The target is the stress-response A/B barrel domain-containing protein from Pseudozyma flocculosa.

Target sequence: MTITHIVSFKYHASTTPEEKDEIQRRIFLLPSTCLHPDTGRPYFVDAQGGVNTSPEGFGKDFDHAFVLLFQSQADLDYYLETDPVHDEFKVFVKPFVDDLFVFDFPSTWKGYDSPAQSTQTQTQTQAQAQPQPQPQPKAQPQPQPQARQRAKWWQKVKSLL

Starting minibinder: QARPFERFLRAFRRVYREEPPPDAAEEIQLLVREIYGPEGARAFVRYLRTPEGWRAYRRALSQ

Here is the predicted structure of the unmutated complex.
Amino acid sequence: MTITHIVSFKYHASTTPEEKDEIQRRIFLLPSTCLHPDTGRPYFVDAQGGVNTSPEGFGKDFDHAFVLLFQSQADLDYYLETDPVHDEFKVFVKPFVDDLFVFDFPSTWKGYDSPAQSTQTQTQTQAQAQPQPQPQPKAQPQPQPQARQRAKWWQKVKSLL
Amino acid sequence: QARPFERFLRAFRRVYREEPPPDAAEEIQLLVREIYGPEGARAFVRYLRTPEGWRAYRRALSQ
């Protein structure tokens, strides 16, 4: 039975946009860098997140929310209690976060009519890992030297596909 | 799905062999998202959970 782990951050007023962006980037590395102790392979089922855009005034000033999906309670327990990549992430994020919210639940409620009809491993397409298919710098901002080097290497990789 | 990601990892390894990035895991994640979009990035994580995908990924990281 899958377990959903919800975490939301309220950042300190002094936390910069660049720091917030680094936090979300690190969260989206967790699915590929958190490794199961038994298999040595990634164990996340999914990760998604985004910026709070709710207009209703009930967001309590929280800025980002993330939804992490695990195959089992045992995998979530390992993530929370033992995983050294997660532990390092917690240490990194702590100085930037004023408050956080955590809510974990197993998928025990069936929904209204037939969420079980989906045989595809449901990857909620709309907000999952809300990737901003963010523009490549098409107008080409003045990139730092690393960014220009990266664009060159990326084009080379694309040419081999 | 597995064939596009295997090809991508081989291409990544070939291009970066001479000048490995400072963080290959991050570079792979950024580039997968660039090429295949957000849904493709999620599919890539699922690919990495397989023994075949993990082996290909580790080869790309071990430049």

None of these binders has been made or tested, so every structure and every effect on binding is a prediction.

## Mutant 1

Problem: In the starting binder, the first reference, I35 of helix 2 rests against target K158. What does I35G do?

Solution: The mutant is less likely to bind, by the model, and has no reliable pose. Glycine probably both removes the packing against the lysine and loosens the helix.

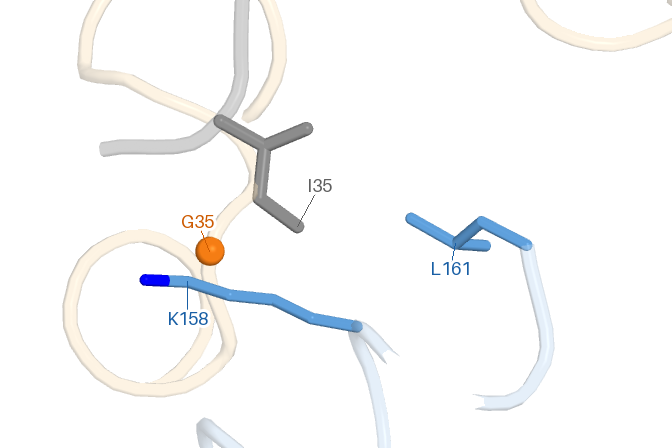
I35G overlaid on the reference pose by target K158 and L161, with the old side chain gray, the new orange and the target blue. Each close-up shows one of several predicted models, with close polar atoms joined by dashes; the description keeps to bonds found in a majority of the models.

## Mutant 2

Problem: Binder E34 lies on target W154 and forms a salt bridge with K158. In helix 3, P38 has no stable contact and R42 grazes target D46. How does E34I/P38W/R42Q fare?

Solution: Binding becomes less likely, and the model cannot place the binder with confidence. Lost charges or the bulky tryptophan could be responsible.

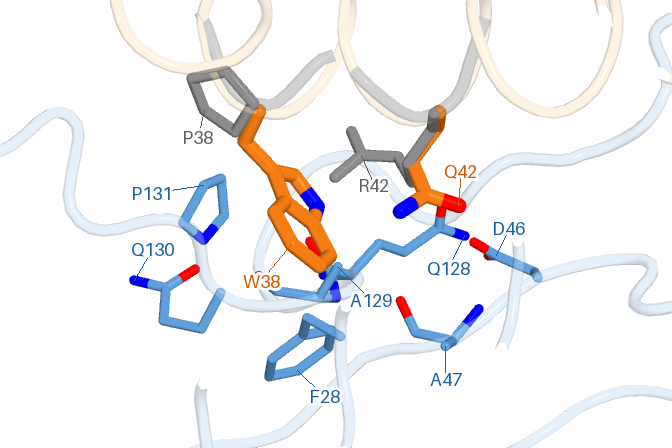
R42Q and P38W overlaid on the reference pose near target F28, D46 and A47.

## Mutant 3

Problem: The binder's loop residue E19 touches target W153 and hydrogen-bonds to Q149, while L31 in helix 2 sits against target W154 and V157. What follows from E19T/L31I?

Solution: The model rates it less likely to bind and finds no dependable pose. Threonine may be too short, or isoleucine's branching may fit the hydrophobic patch poorly.

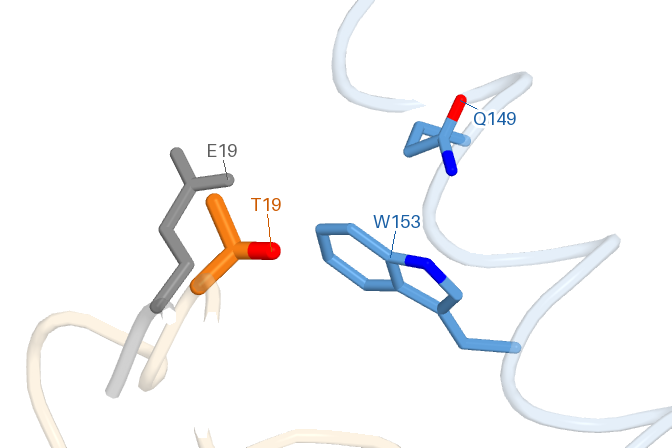
E19T beside target Q149 and W153.

## Mutant 4

Problem: E19L/L31R/E39D changes the same positions, by target W153 and W154, plus binder E39, which has no regular partner. What happens?

Solution: The predicted chance of binding falls, and the pose is uncertain. A charge against target W154 and V157 is a plausible cause, though it is not isolated.

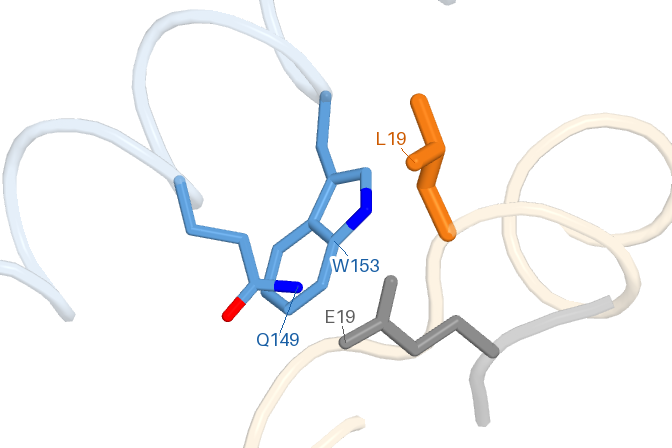
E19L with target Q149 and W153.

## Mutant 5

Problem: What does L31P alone do to a binder whose leucine meets target W154 and V157?

Solution: It makes binding less likely by the model, with no trustworthy pose. Proline probably distorts helix 2, and the setbacks with isoleucine and arginine also suggest a need for leucine's shape.

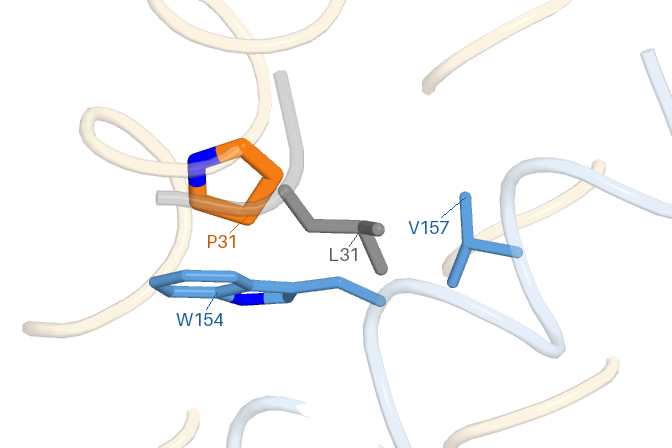
L31P next to target W154 and V157.

## Mutant 6

Problem: In helix 2, binder E26 touches target L29, and E34 meets target W154 and K158. What is the effect of E26M/E34A?

Solution: This mutant is about as likely to bind as the reference, by the model, and is not kept. The pose moves, with M26 still on target L29 and A34 on W154. The K158 salt bridge is gone, so it seems dispensable here, unless methionine compensates.

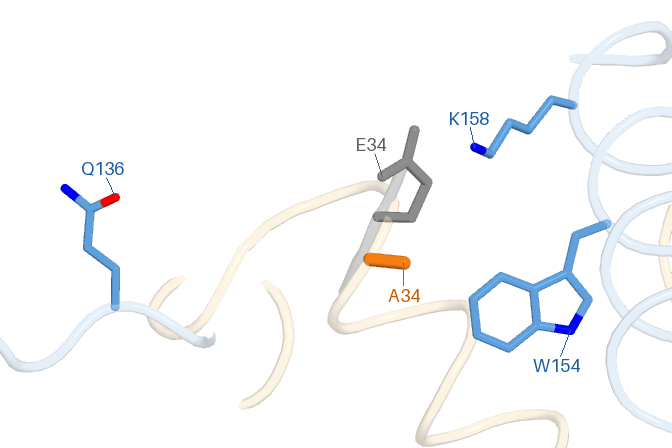
E34A near target W154 and K158.

## Mutant 7

Problem: Binder A11 in helix 1 contacts target L160. In helix 3, V45 contacts target P31 and R46 has no lasting partner. How does A11I/V45W/R46S compare?

Solution: By the model it is less likely to bind, and its placement is unresolved. Either enlarged side chain may crowd the interface.

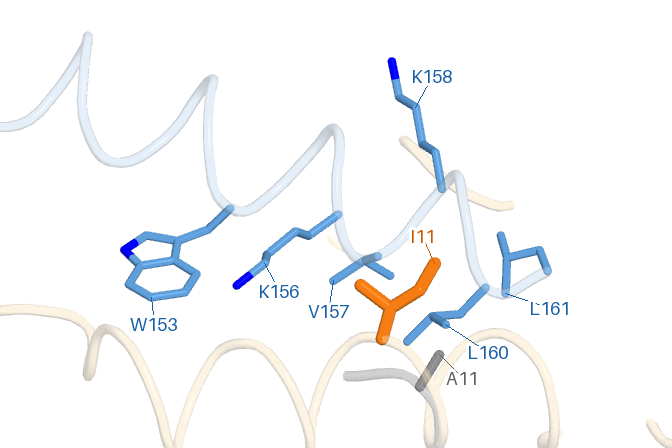
A11I overlaid on the reference pose near target V157, L160 and L161.

## Mutant 8

Problem: V15 in the binder's helix 1 nestles among target W153, K156 and V157. What comes of V15L?

Solution: Binding is less likely in the model, which settles on no firm pose. Since leucine is also hydrophobic, the trouble is probably size or shape in a snug site.

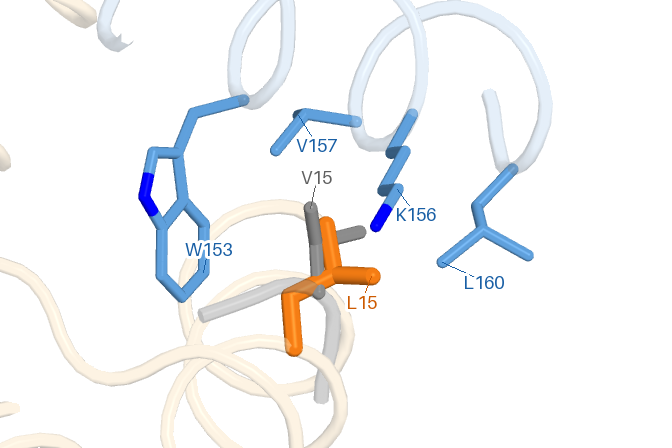
V15L among target W153, K156, V157 and L160.

## Mutant 9

Problem: Binder A41 in helix 3 makes no consistent contact with the target. What does A41Y do?

Solution: The mutant is more likely to bind, by the model, and becomes the reference. Y41 lies against target F28 and hydrogen-bonds to its backbone. Tyrosine apparently spans a gap that alanine cannot, bringing both a ring and a hydroxyl.

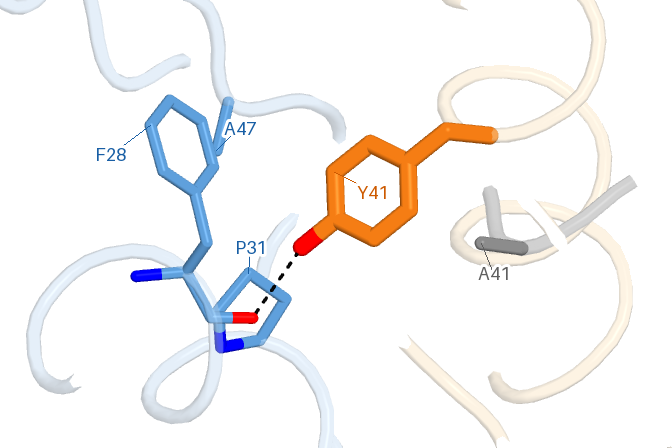
A41Y near target F28, P31 and A47.

## Mutant 10

Problem: Binder F12 (helix 1) and E19 now both touch target W153, with E19 also making a backbone hydrogen bond there and a salt bridge to K156. Binder E26 pairs with target R25. What about F12H/E19L/E26N?

Solution: The model finds it far less likely to bind and gives no credible pose. Removing both acids while making the ring more polar may cost too much at once.

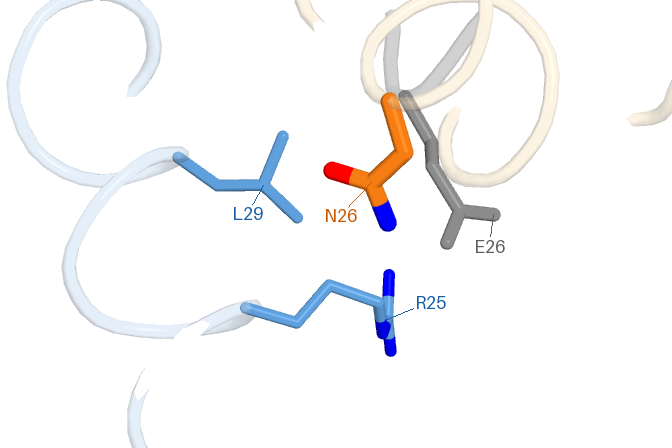
E26N overlaid on the reference pose by target R25 and L29.

## Mutant 11

Problem: R58 in the binder's helix 4 has no stable target partner. What results from R58L?

Solution: The predicted likelihood of binding is about the same, so the reference stays. The binder adopts a different pose, but L58 also lacks a partner, which may explain the indifference.

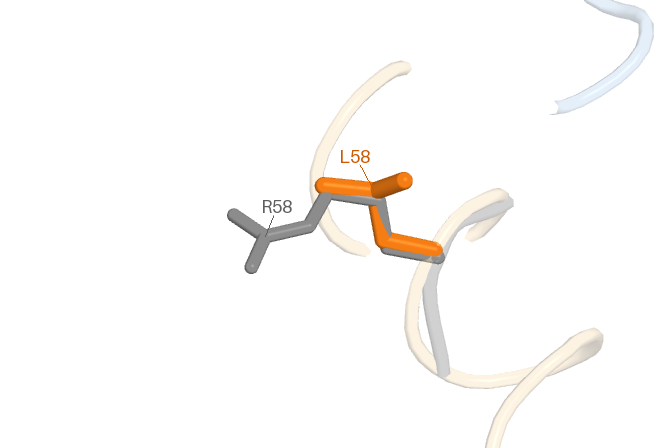
R58L, with the reference laid onto the new pose and no target residue close enough to draw.

## Mutant 12

Problem: Binder R46 only brushes target V45. How does R46F perform?

Solution: By the model it is about equally likely to bind, and it is not retained. F46 finds no regular contact. Binder L48 gains target P42 and binder R49 gains target Y43, without evident benefit.

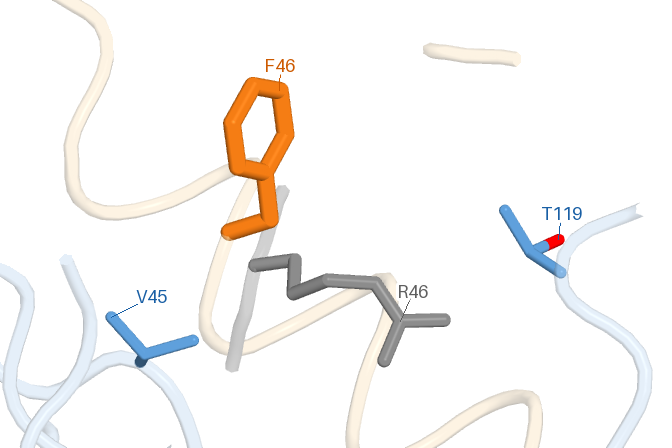
R46F near target V45 and T119.

## Mutant 13

Problem: Beside that lightly engaged R46, binder R49 touches target V45 and hydrogen-bonds to Q71. What does R46A/R49Q give?

Solution: It gives a new reference, far more likely to bind by the model. A46 has no steady contact, while Q49 lies on target P42 and Y43, makes a backbone hydrogen bond to R41 and bonds to the backbone of F44.

Elsewhere, binder Y16 reaches target W153 and binder R33 bonds to the backbone of target A47, while F12 leaves W153 and E19 loses its hydrogen bond and salt bridge. Neutral glutamine may suit this stretch of target backbone better than arginine, but neither mutation is tried alone.

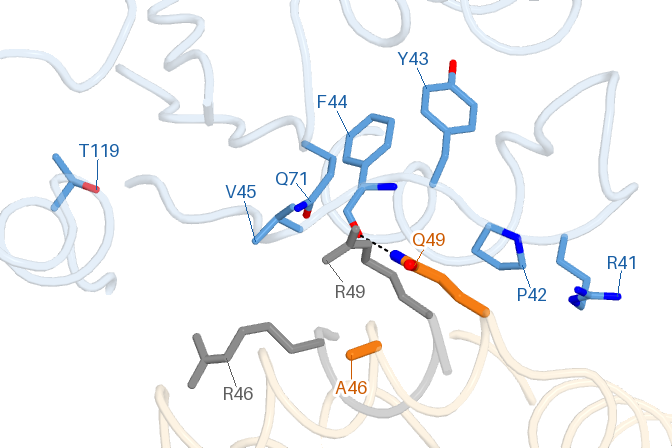
R49Q and R46A by target R41, P42, Y43, F44, V45 and Q71.

## Mutant 14

Problem: Binder F12 now skims target V157, E19 rests on target W153, and Q29 in helix 2 skims target F28. How does F12Y/E19K/Q29I fare?

Solution: Its modelled chance of binding drops sharply. In a different pose, Y12 and K19 only graze target V157 and W153, respectively, and I29 has no stable partner. Charge reversal near target K156 may contribute, though every mutant altering E19 carries other changes.

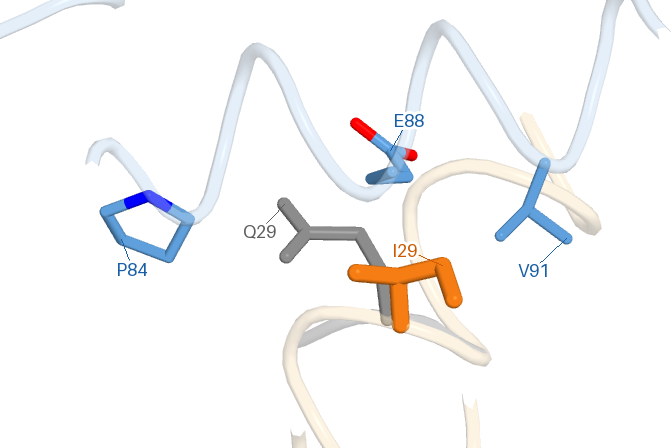
Q29I near target P84, E88 and V91, with the reference laid onto the new pose.

## Mutant 15

Problem: In helix 2, binder A25 lightly touches target L29 and S32, and Q29 lightly touches target F28. What is the result of A25K/Q29F?

Solution: Binding is far less likely, by the model. The pose slides, putting F29 on target E88 and K25 in a salt bridge with target D87, but close to positive K90. Binder F12 and E19 recover their earlier contacts, while binder D23 and E26 lose their salt bridges with target R25. That loss and the repulsion may outweigh the gains.

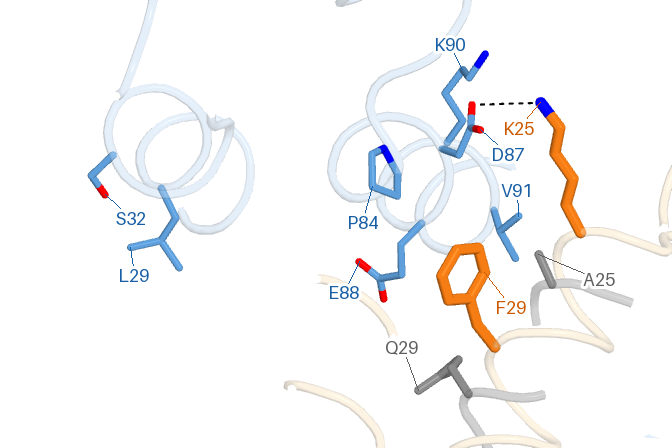
A25K and Q29F near target D87, E88, K90 and V91.

## Mutant 16

Problem: Binder F8 in helix 1 lies against target V157 and L161, and L30 in helix 2 against target W154. What happens with F8W/L30M?

Solution: The model judges it much less likely to bind and cannot fix a pose. Both replacements are hydrophobic, so shape probably matters, though either could be at fault.

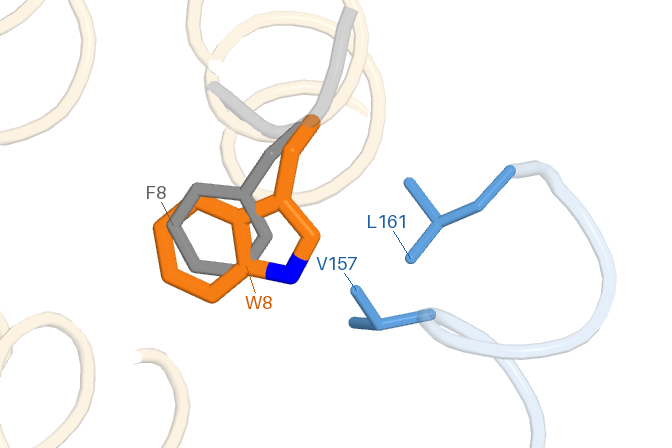
F8W overlaid on the reference pose beside target V157 and L161.

## Mutant 17

Problem: Binder A25 just reaches target L29 and S32. What does A25K do by itself?

Solution: It leaves the binder far less likely to bind, by the model. The pose changes and K25 holds no contact. Lysine could thus account for the result of mutant 15, perhaps because this position needs a small, uncharged residue.

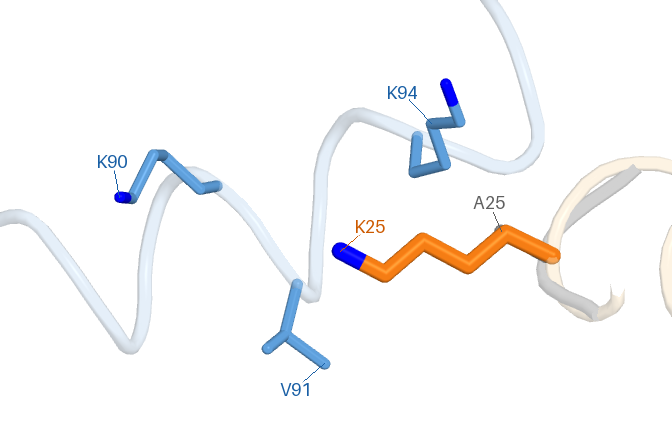
A25K near target K90, V91 and K94, with the reference laid onto the new pose.

## Mutant 18

Problem: Binder L31 still meets target W154 and V157, and E34 meets target W154 and K158. How does L31D/E34A compare?

Solution: Predicted binding becomes much less likely, and no convincing pose emerges. Since E34A is tolerated in mutant 6, aspartate on the hydrophobic patch is the stronger suspect.

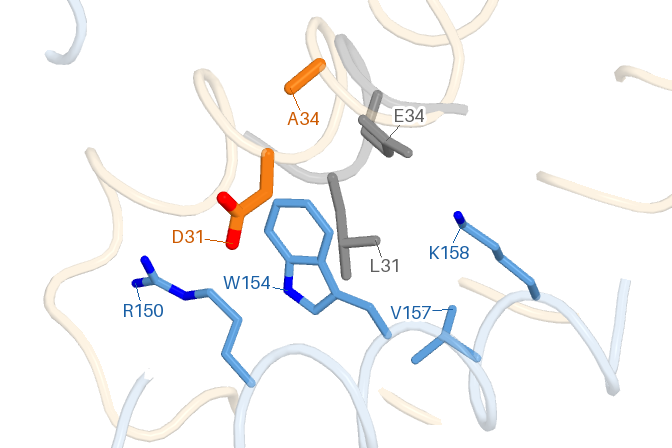
L31D and E34A overlaid on the reference pose by target R150, W154, V157 and K158.

## Mutant 19

Problem: Binder Q29 grazes target F28, P38 has no stable partner, and W54 in helix 4 covers target L35, R41 and P42. What does Q29F/P38E/W54R do?

Solution: This mutant is more likely to bind, by the model, and replaces the reference. The pose shifts: F29 lies across target D87, E88 and V91, R54 keeps only target L35, and E38 remains unengaged. Binder F12 returns to target W153, and E19 regains its hydrogen bond there and its K156 salt bridge. Binder Y16 leaves W153, and the D23 salt bridge and E26 packing with target R25 disappear. The phenylalanine's broad contact may help, but the credit belongs to the set.

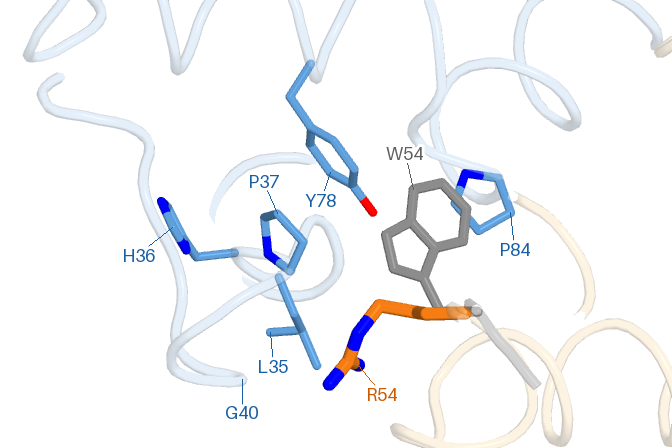
W54R near target L35, H36, P37 and G40, with the reference laid onto the new pose.

## What the target wants

The best design carries Q29F/P38E/A41Y/R46A/R49Q/W54R. By the model it is far more likely to bind than the start, with a confidently predicted interface.

Final sequence: QARPFERFLRAFRRVYREEPPPDAAEEIFLLVREIYGEEGYRAFVAYLQTPEGRRAYRRALSQ

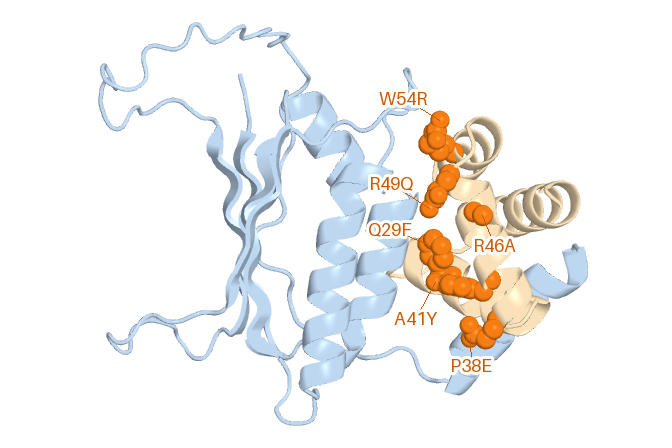
The final complex, with the target pale blue, the binder pale orange and the side chains that differ from the start as orange spheres.

The predictions favor a closely fitted hydrophobic grip on the target helix bearing W153, W154, V157, L160 and L161. Binder F8, A11, F12, V15, L30 and L31 supply it, with I35 against target K158. Valine at 15, leucine at 31 and isoleucine at 35 have the most direct support. Acids line the edge: binder E19 pairs with target K156, E26 with K94 and R150, E27 with R150, and E34, seemingly replaceable, with K158.

On the target helix spanning P84 to V91, the predictions favor aromatic side chains at binder positions 29, 41 and 57, with a small residue at 25. Y41 now hydrogen-bonds to target E88 instead of F28, and Y57 to target D87. Alanine at 46 and glutamine at 49 are favored together, although neither is a contact in the final pose.

The predictions weigh against extra bulk at 15, lysine at 25, glycine at 35, and proline or probably any charge at 31. Even conservative hydrophobic swaps in the main grip are best treated with caution.